Engineer: A phenylalanine on one of the target's helices sits in the middle of this site, with binder side chains gathered around it. The target is an Rpn family recombination-promoting nuclease/putative transposase from Streptosporangiaceae.

Its sequence is: MPIELIRNRPETALELLRCVTGMRVPPFAAARVEAADCTQPGPIEHRADSVVVVRDKNGTALLAVIVEVQLGRDAAKRFSWPVYVTTLRSQHKCDAALLVICPDRSMARWCEKAIRLGPNGVIVPLPIHPGRMPLITDPEQARACPELAVLSAVAHSDEAESEQVLEAMLAGLEALDEDRVRLYLNHVFGSLPEVTAKRLEEMVSTIQDFDYLGEKYFSHWVDKGREEGREEGRAEGEINSILAVLDARGLEISDEARERIRGCEDLSQLGIWVRRAATVTSADDLFA

The starting minibinder, 92 residues long, is: SELDELRELLEGDASPEELEAFARRMARLAREAARRGRSFYARFFSKMQVLAELVAALHRGESSASIERKLRRNAHKLSFREVERIVAFLRS

How do they fit together?

Analyst: Every structure and binding effect here is a prediction, with no experiment behind it. That phenylalanine is the target's Phe210. Binder helices 1, 3 and 5 cover it and the nearby Leu213, Tyr217 and Phe218, while the start of helix 3 meets the target's acidic Glu163 and Glu167.

Engineer: What does Phe40Leu do, early in binder helix 3?

Analyst: It is predicted to weaken binding. The original ring rests against the target's Glu163, Glu167, Met203, Thr206 and Ile207. Leucine may fill that space less fully, but the variant has no reliable pose to show it.

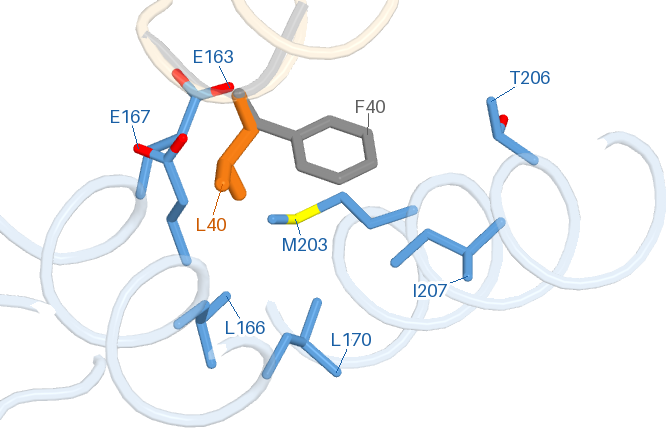
Phe40Leu, with the old side chain gray, the new one orange, and target residues including Glu167, Met203 and Ile207 blue. Dashes in these pictures mark polar contacts in a single prediction; the text follows the consensus of the predictions, so the two can differ.

Engineer: And Phe40Ala?

Analyst: This mutation is also predicted to weaken binding. Its placement is uncertain, though a methyl group could hardly replace the ring's contact with the target's Met203 and Ile207.

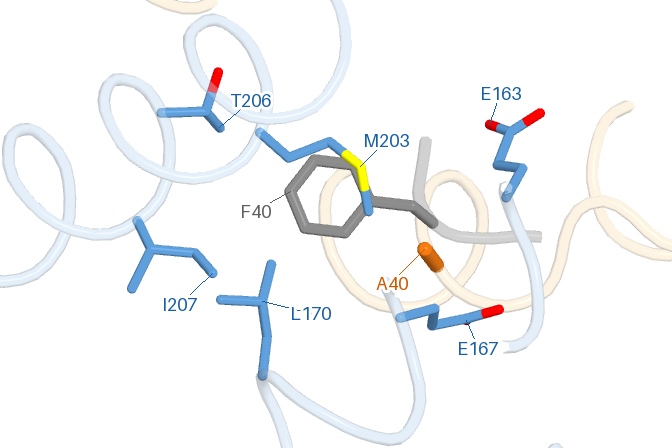
Phe40Ala with target residues Glu167, Met203, Thr206 and Ile207.

Engineer: What about Tyr41Arg, next door?

Analyst: Weaker binding is predicted. The tyrosine only grazes the target's Glu163 and Glu202, and the arginine design cannot be placed with confidence, so the contacts don't explain the loss.

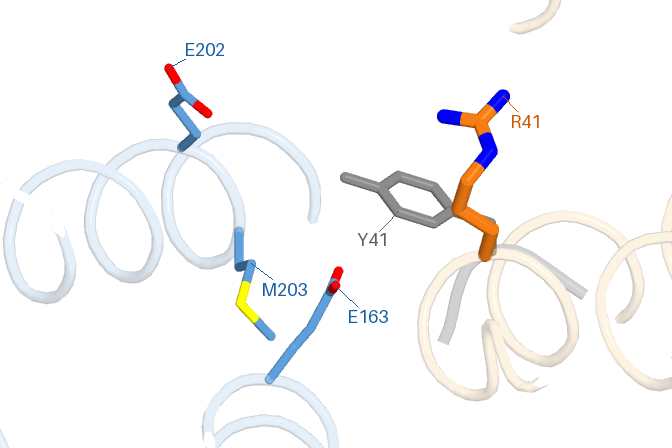
Tyr41Arg beside the target's Glu163, Glu202 and Met203.

Engineer: How does Leu3Trp fare, in helix 1?

Analyst: It is expected to weaken binding. The leucine lies against the target's Asp209 and Phe210. An indole may fit poorly there, although no dependable structure supports that guess.

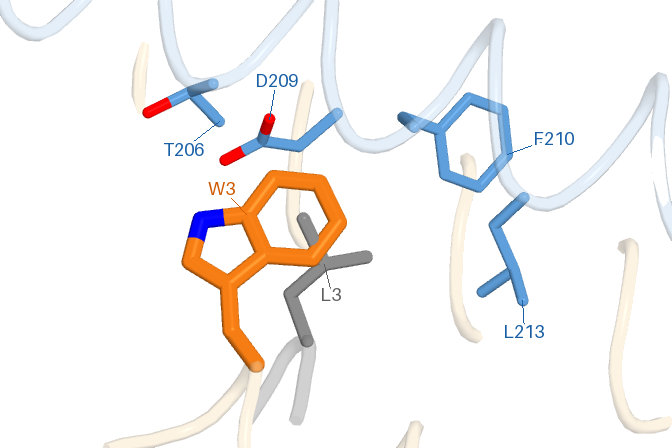
Leu3Trp with target residues Asp209, Phe210 and Leu213.

Engineer: Back in helix 3, what happens with Phe44Gln?

Analyst: Predicted binding weakens. The binder's ring touches the target's Thr206 and Phe210, and a polar amide probably suits that largely nonpolar patch less well. Where the glutamine would sit is unresolved.

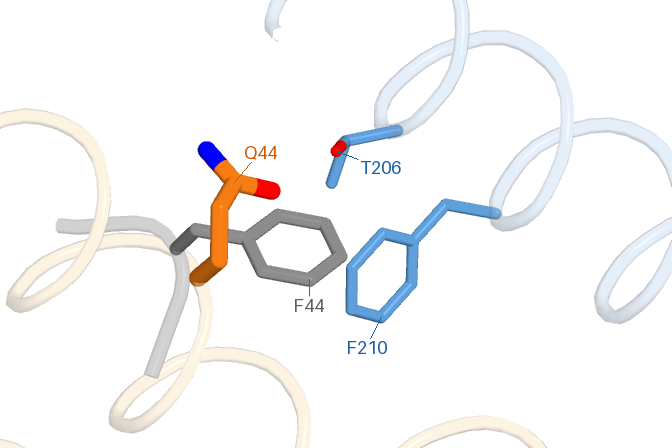
Phe44Gln next to the target's Thr206 and Phe210.

Engineer: And His59Trp, at that helix's far end?

Analyst: That is predicted to weaken binding. The histidine hydrogen-bonds to the target's Tyr217. Tryptophan is larger and places its ring nitrogen differently, so it may lose that bond, but the new arrangement is too uncertain to tell.

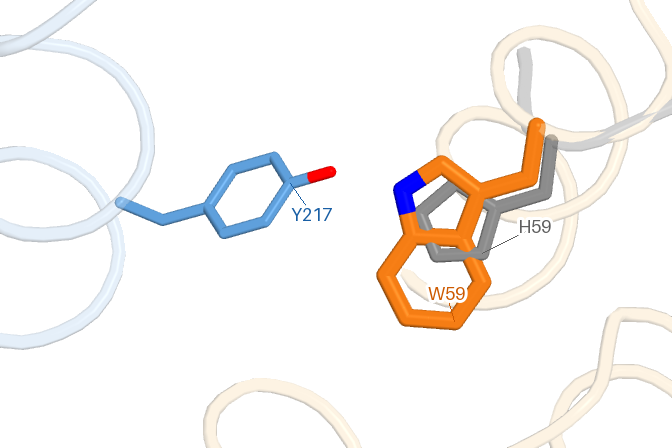
His59Trp alongside the target's Tyr217.

Engineer: What does Leu3His give?

Analyst: Weaker predicted binding, again without a trustworthy pose. Since histidine and tryptophan both fall short, I infer that leucine's aliphatic shape suits the surface at the target's Asp209 and Phe210.

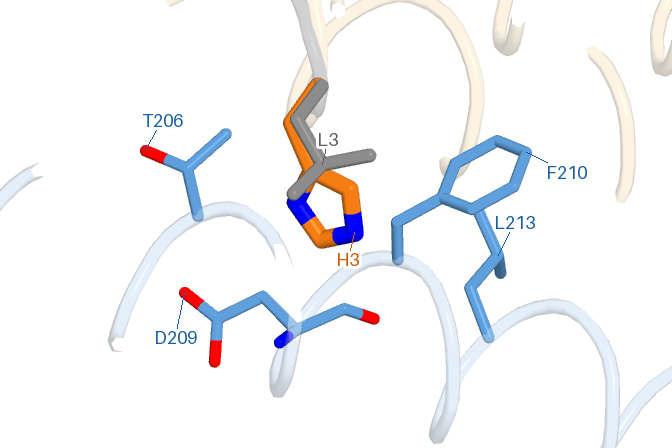
Leu3His near target residues Asp209, Phe210 and Leu213.

Engineer: How about a positive charge, with Phe40Arg?

Analyst: The mutation is predicted to weaken binding, and the binder's position is unclear. Despite the acids nearby, the target's Met203 and Ile207 would probably make poor neighbours for a charge. The starting sequence remains the working design.

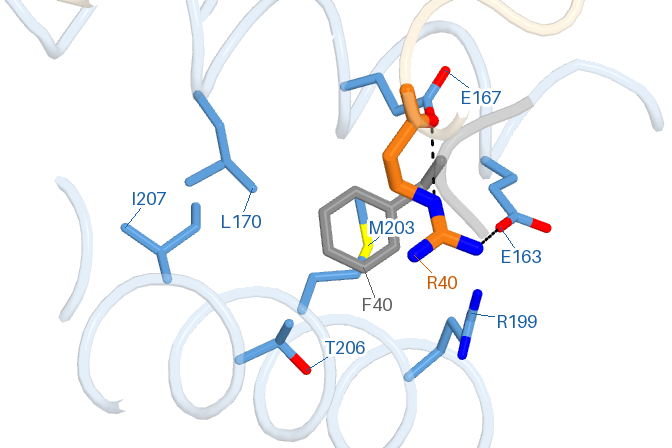
Phe40Arg among the target's Glu163, Glu167, Met203 and Ile207.

Engineer: And Ser39Arg, one position earlier?

Analyst: Predicted binding is essentially unchanged. Serine's hydrogen bond to the target's Glu167 gives way to glancing contact with Thr137 and Glu167. The hydroxyl seems dispensable, but arginine brings no clear benefit, so serine stays.

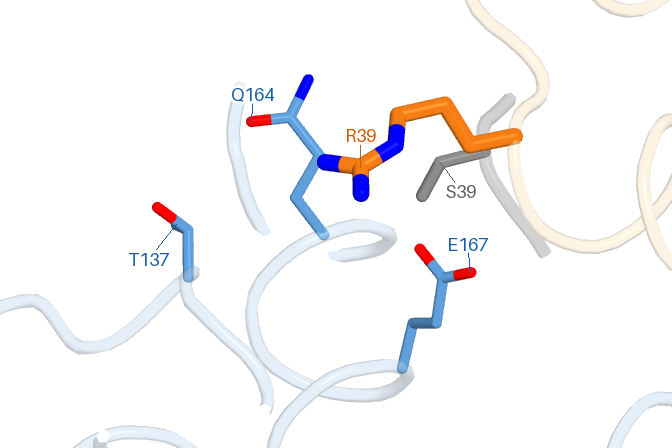
Ser39Arg with target residues Thr137, Gln164 and Glu167.

Engineer: What does Phe80Lys do, at the start of helix 5?

Analyst: It is predicted to strengthen binding greatly, and this becomes the working design. The phenylalanine rests on the target's Ala175, whereas the lysine has no consistent partner in this structure. Elsewhere, the backbone of binder Phe40 gains a hydrogen bond to target Glu167, and binder His59 meets target Trp221. Lysine may suit an exposed, acidic edge better than a hydrophobic ring does, but its own contacts don't explain so large a gain.

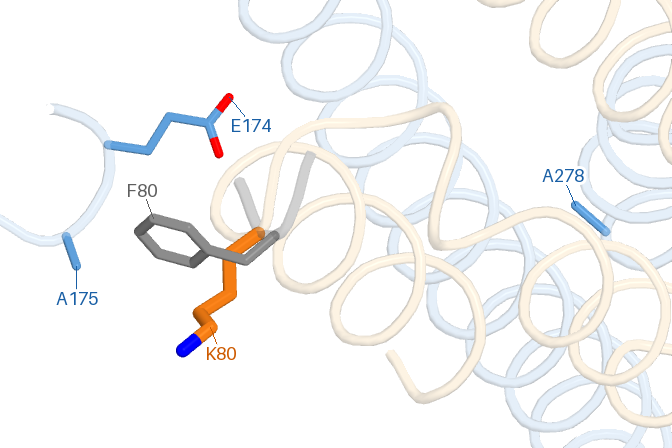
Phe80Lys beside the target's Glu174 and Ala175.

Engineer: What about Glu82Tyr, on the same helix?

Analyst: Binding is predicted to strengthen, so the mutation is kept alongside Lys80. The glutamate touches target Phe210 but sits close to Asp211, another negative charge. Tyrosine lies against the target's Phe210, Asp211 and Glu215 and hydrogen-bonds to the Asp211 backbone, plausibly replacing repulsion with a better fit. Binder Ser39 and Phe40 also reach target Pro139 and Leu170, respectively, although binder His59 and Phe89 lose touch with target Trp221.

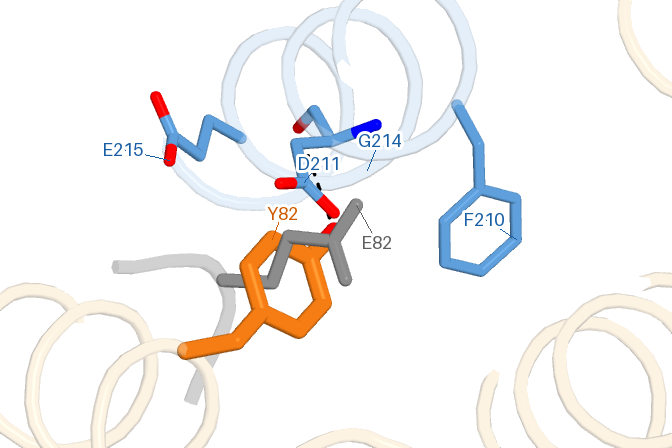
Glu82Tyr with target residues Phe210, Asp211, Gly214 and Glu215.

Engineer: How does His59Ile compare with that working design?

Analyst: It is predicted to weaken binding. Isoleucine touches the target's Lys224 but cannot supply histidine's hydrogen bond to Tyr217. Binder Val55 also shifts from that tyrosine to target Trp221, and although binder Glu11 picks up a bond to Tyr217, it apparently doesn't compensate. Together with the tryptophan result, this suggests a compact polar ring suits the position.

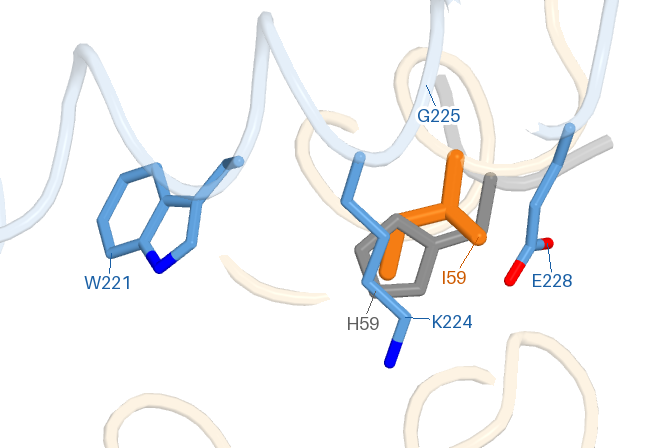
His59Ile near the target's Trp221, Lys224 and Glu228.

Engineer: And Arg43Tyr, in helix 3?

Analyst: Predicted binding weakens sharply. In the working design, this arginine forms a salt bridge with the target's Glu174, despite lying near the target's positive Arg143. Tyrosine still touches Glu174 and hydrogen-bonds to it, so the charge pairing is probably what matters.

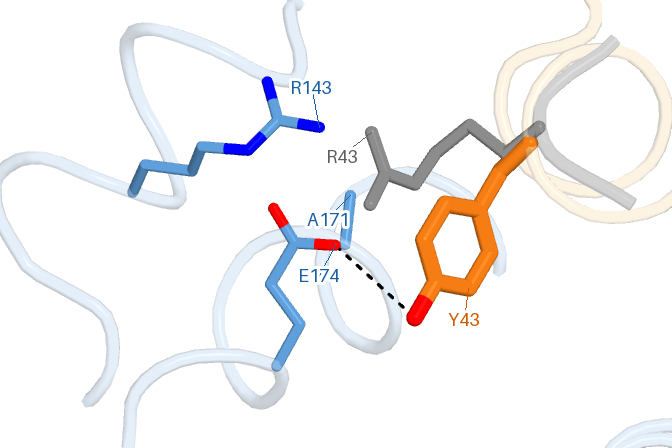
Arg43Tyr with target residues Arg143, Ala171 and Glu174.

Engineer: What happens with Phe44Leu?

Analyst: It is predicted to strengthen binding and joins the working design. Leucine keeps the contact with target Thr206 and gives up the one with Phe210, while binder Phe89 gains target Val222. Given the glutamine result, the position may favor a hydrophobic side chain smaller than phenylalanine, though the contacts alone don't establish why.

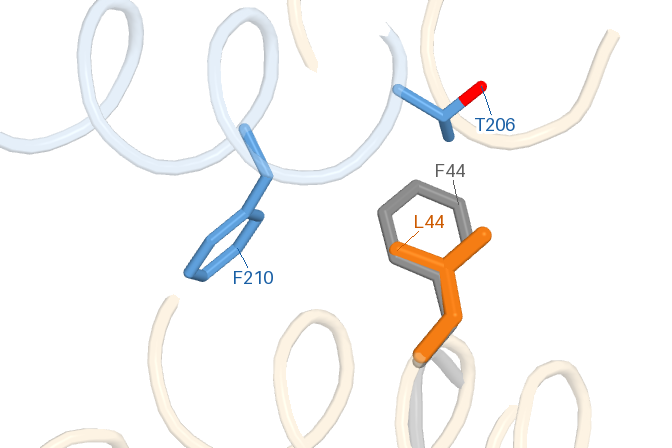
Phe44Leu beside the target's Thr206 and Phe210.

Engineer: What about Leu58Glu, late in helix 3?

Analyst: Binding is predicted to stay about the same. Leucine rests against the target's Phe218 and Trp221. Glutamate loses Phe218 but keeps Trp221, hydrogen-bonds to Tyr217 and forms a salt bridge with Arg226. The polar gains may roughly offset the lost hydrophobic contact, and the working design keeps leucine.

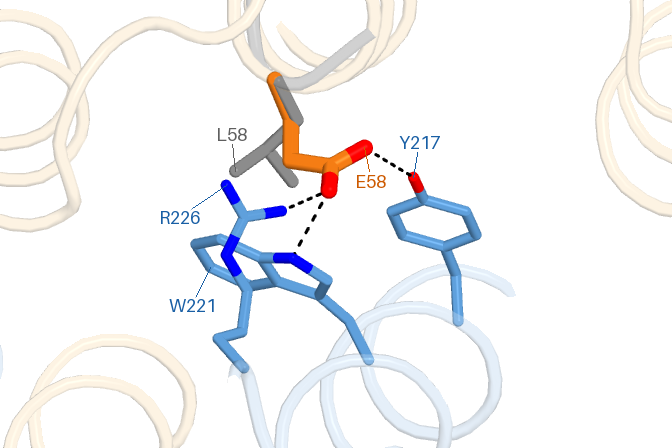
Leu58Glu with target residues Tyr217, Trp221 and Arg226.

Engineer: And Phe40Ser?

Analyst: This is predicted to weaken binding greatly. Serine retains the backbone hydrogen bond and contact with the target's Glu167, but loses Leu170, Met203, Thr206 and Ile207. With leucine, alanine and arginine also falling short, the likely preference is for a large, nonpolar ring.

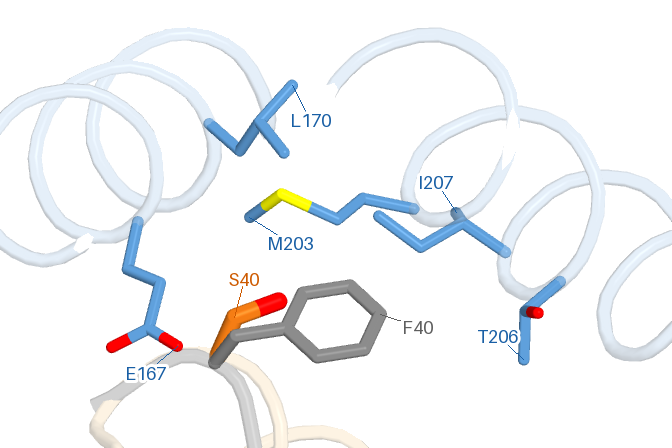
Phe40Ser among the target's Glu167, Leu170, Met203, Thr206 and Ile207.

Engineer: Which design comes out best overall?

Analyst: The one carrying Phe44Leu, Phe80Lys and Glu82Tyr. It is predicted to bind far more strongly than the start, with a confidently modelled interface.

Its sequence is: SELDELRELLEGDASPEELEAFARRMARLAREAARRGRSFYARLFSKMQVLAELVAALHRGESSASIERKLRRNAHKLSKRYVERIVAFLRS

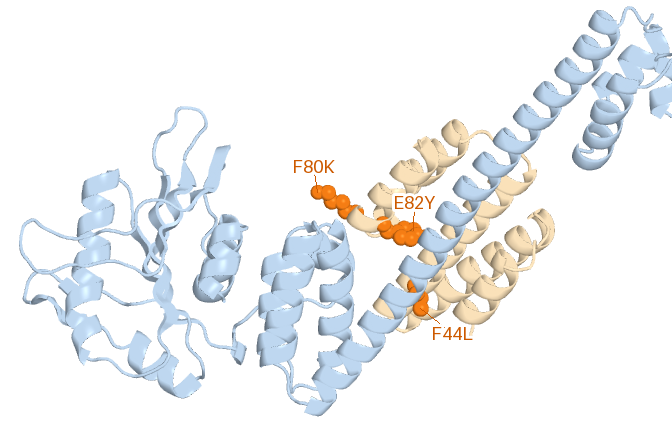
The whole final complex, with the target pale blue, the binder pale orange, and the binder's Leu44, Lys80 and Tyr82 side chains as orange spheres.

Engineer: So what does this target want from a binder?

Analyst: The predictions favor hydrophobic cover along its central stretch. Binder Leu3, Met48, Leu51 and Tyr82 surround target Phe210, while binder Leu58, Ile86, Phe89 and Leu90 cover target Phe218. Shape counts: phenylalanine is preferred at binder position 40, against the target's Leu170, Met203 and Ile207, but leucine does best of the residues tried at positions 3 and 44.

Around that core, they favor arginine at binder position 43 to pair with target Glu174, and histidine at 59 to hydrogen-bond to target Tyr217. Lysine is strongly preferred to phenylalanine at 80, where in the final structure it touches target Ala175 and shares a backbone hydrogen bond with Glu174. Binder positions 39 and 58 each tolerate the charged replacement tried.

On the binder, the predictions argue against shrinking or charging Phe40, removing the charge at 43, placing an acid at 82 beside target Asp211, or putting a polar amide at 44. They also favor keeping Tyr41 over arginine, for reasons the contacts leave open.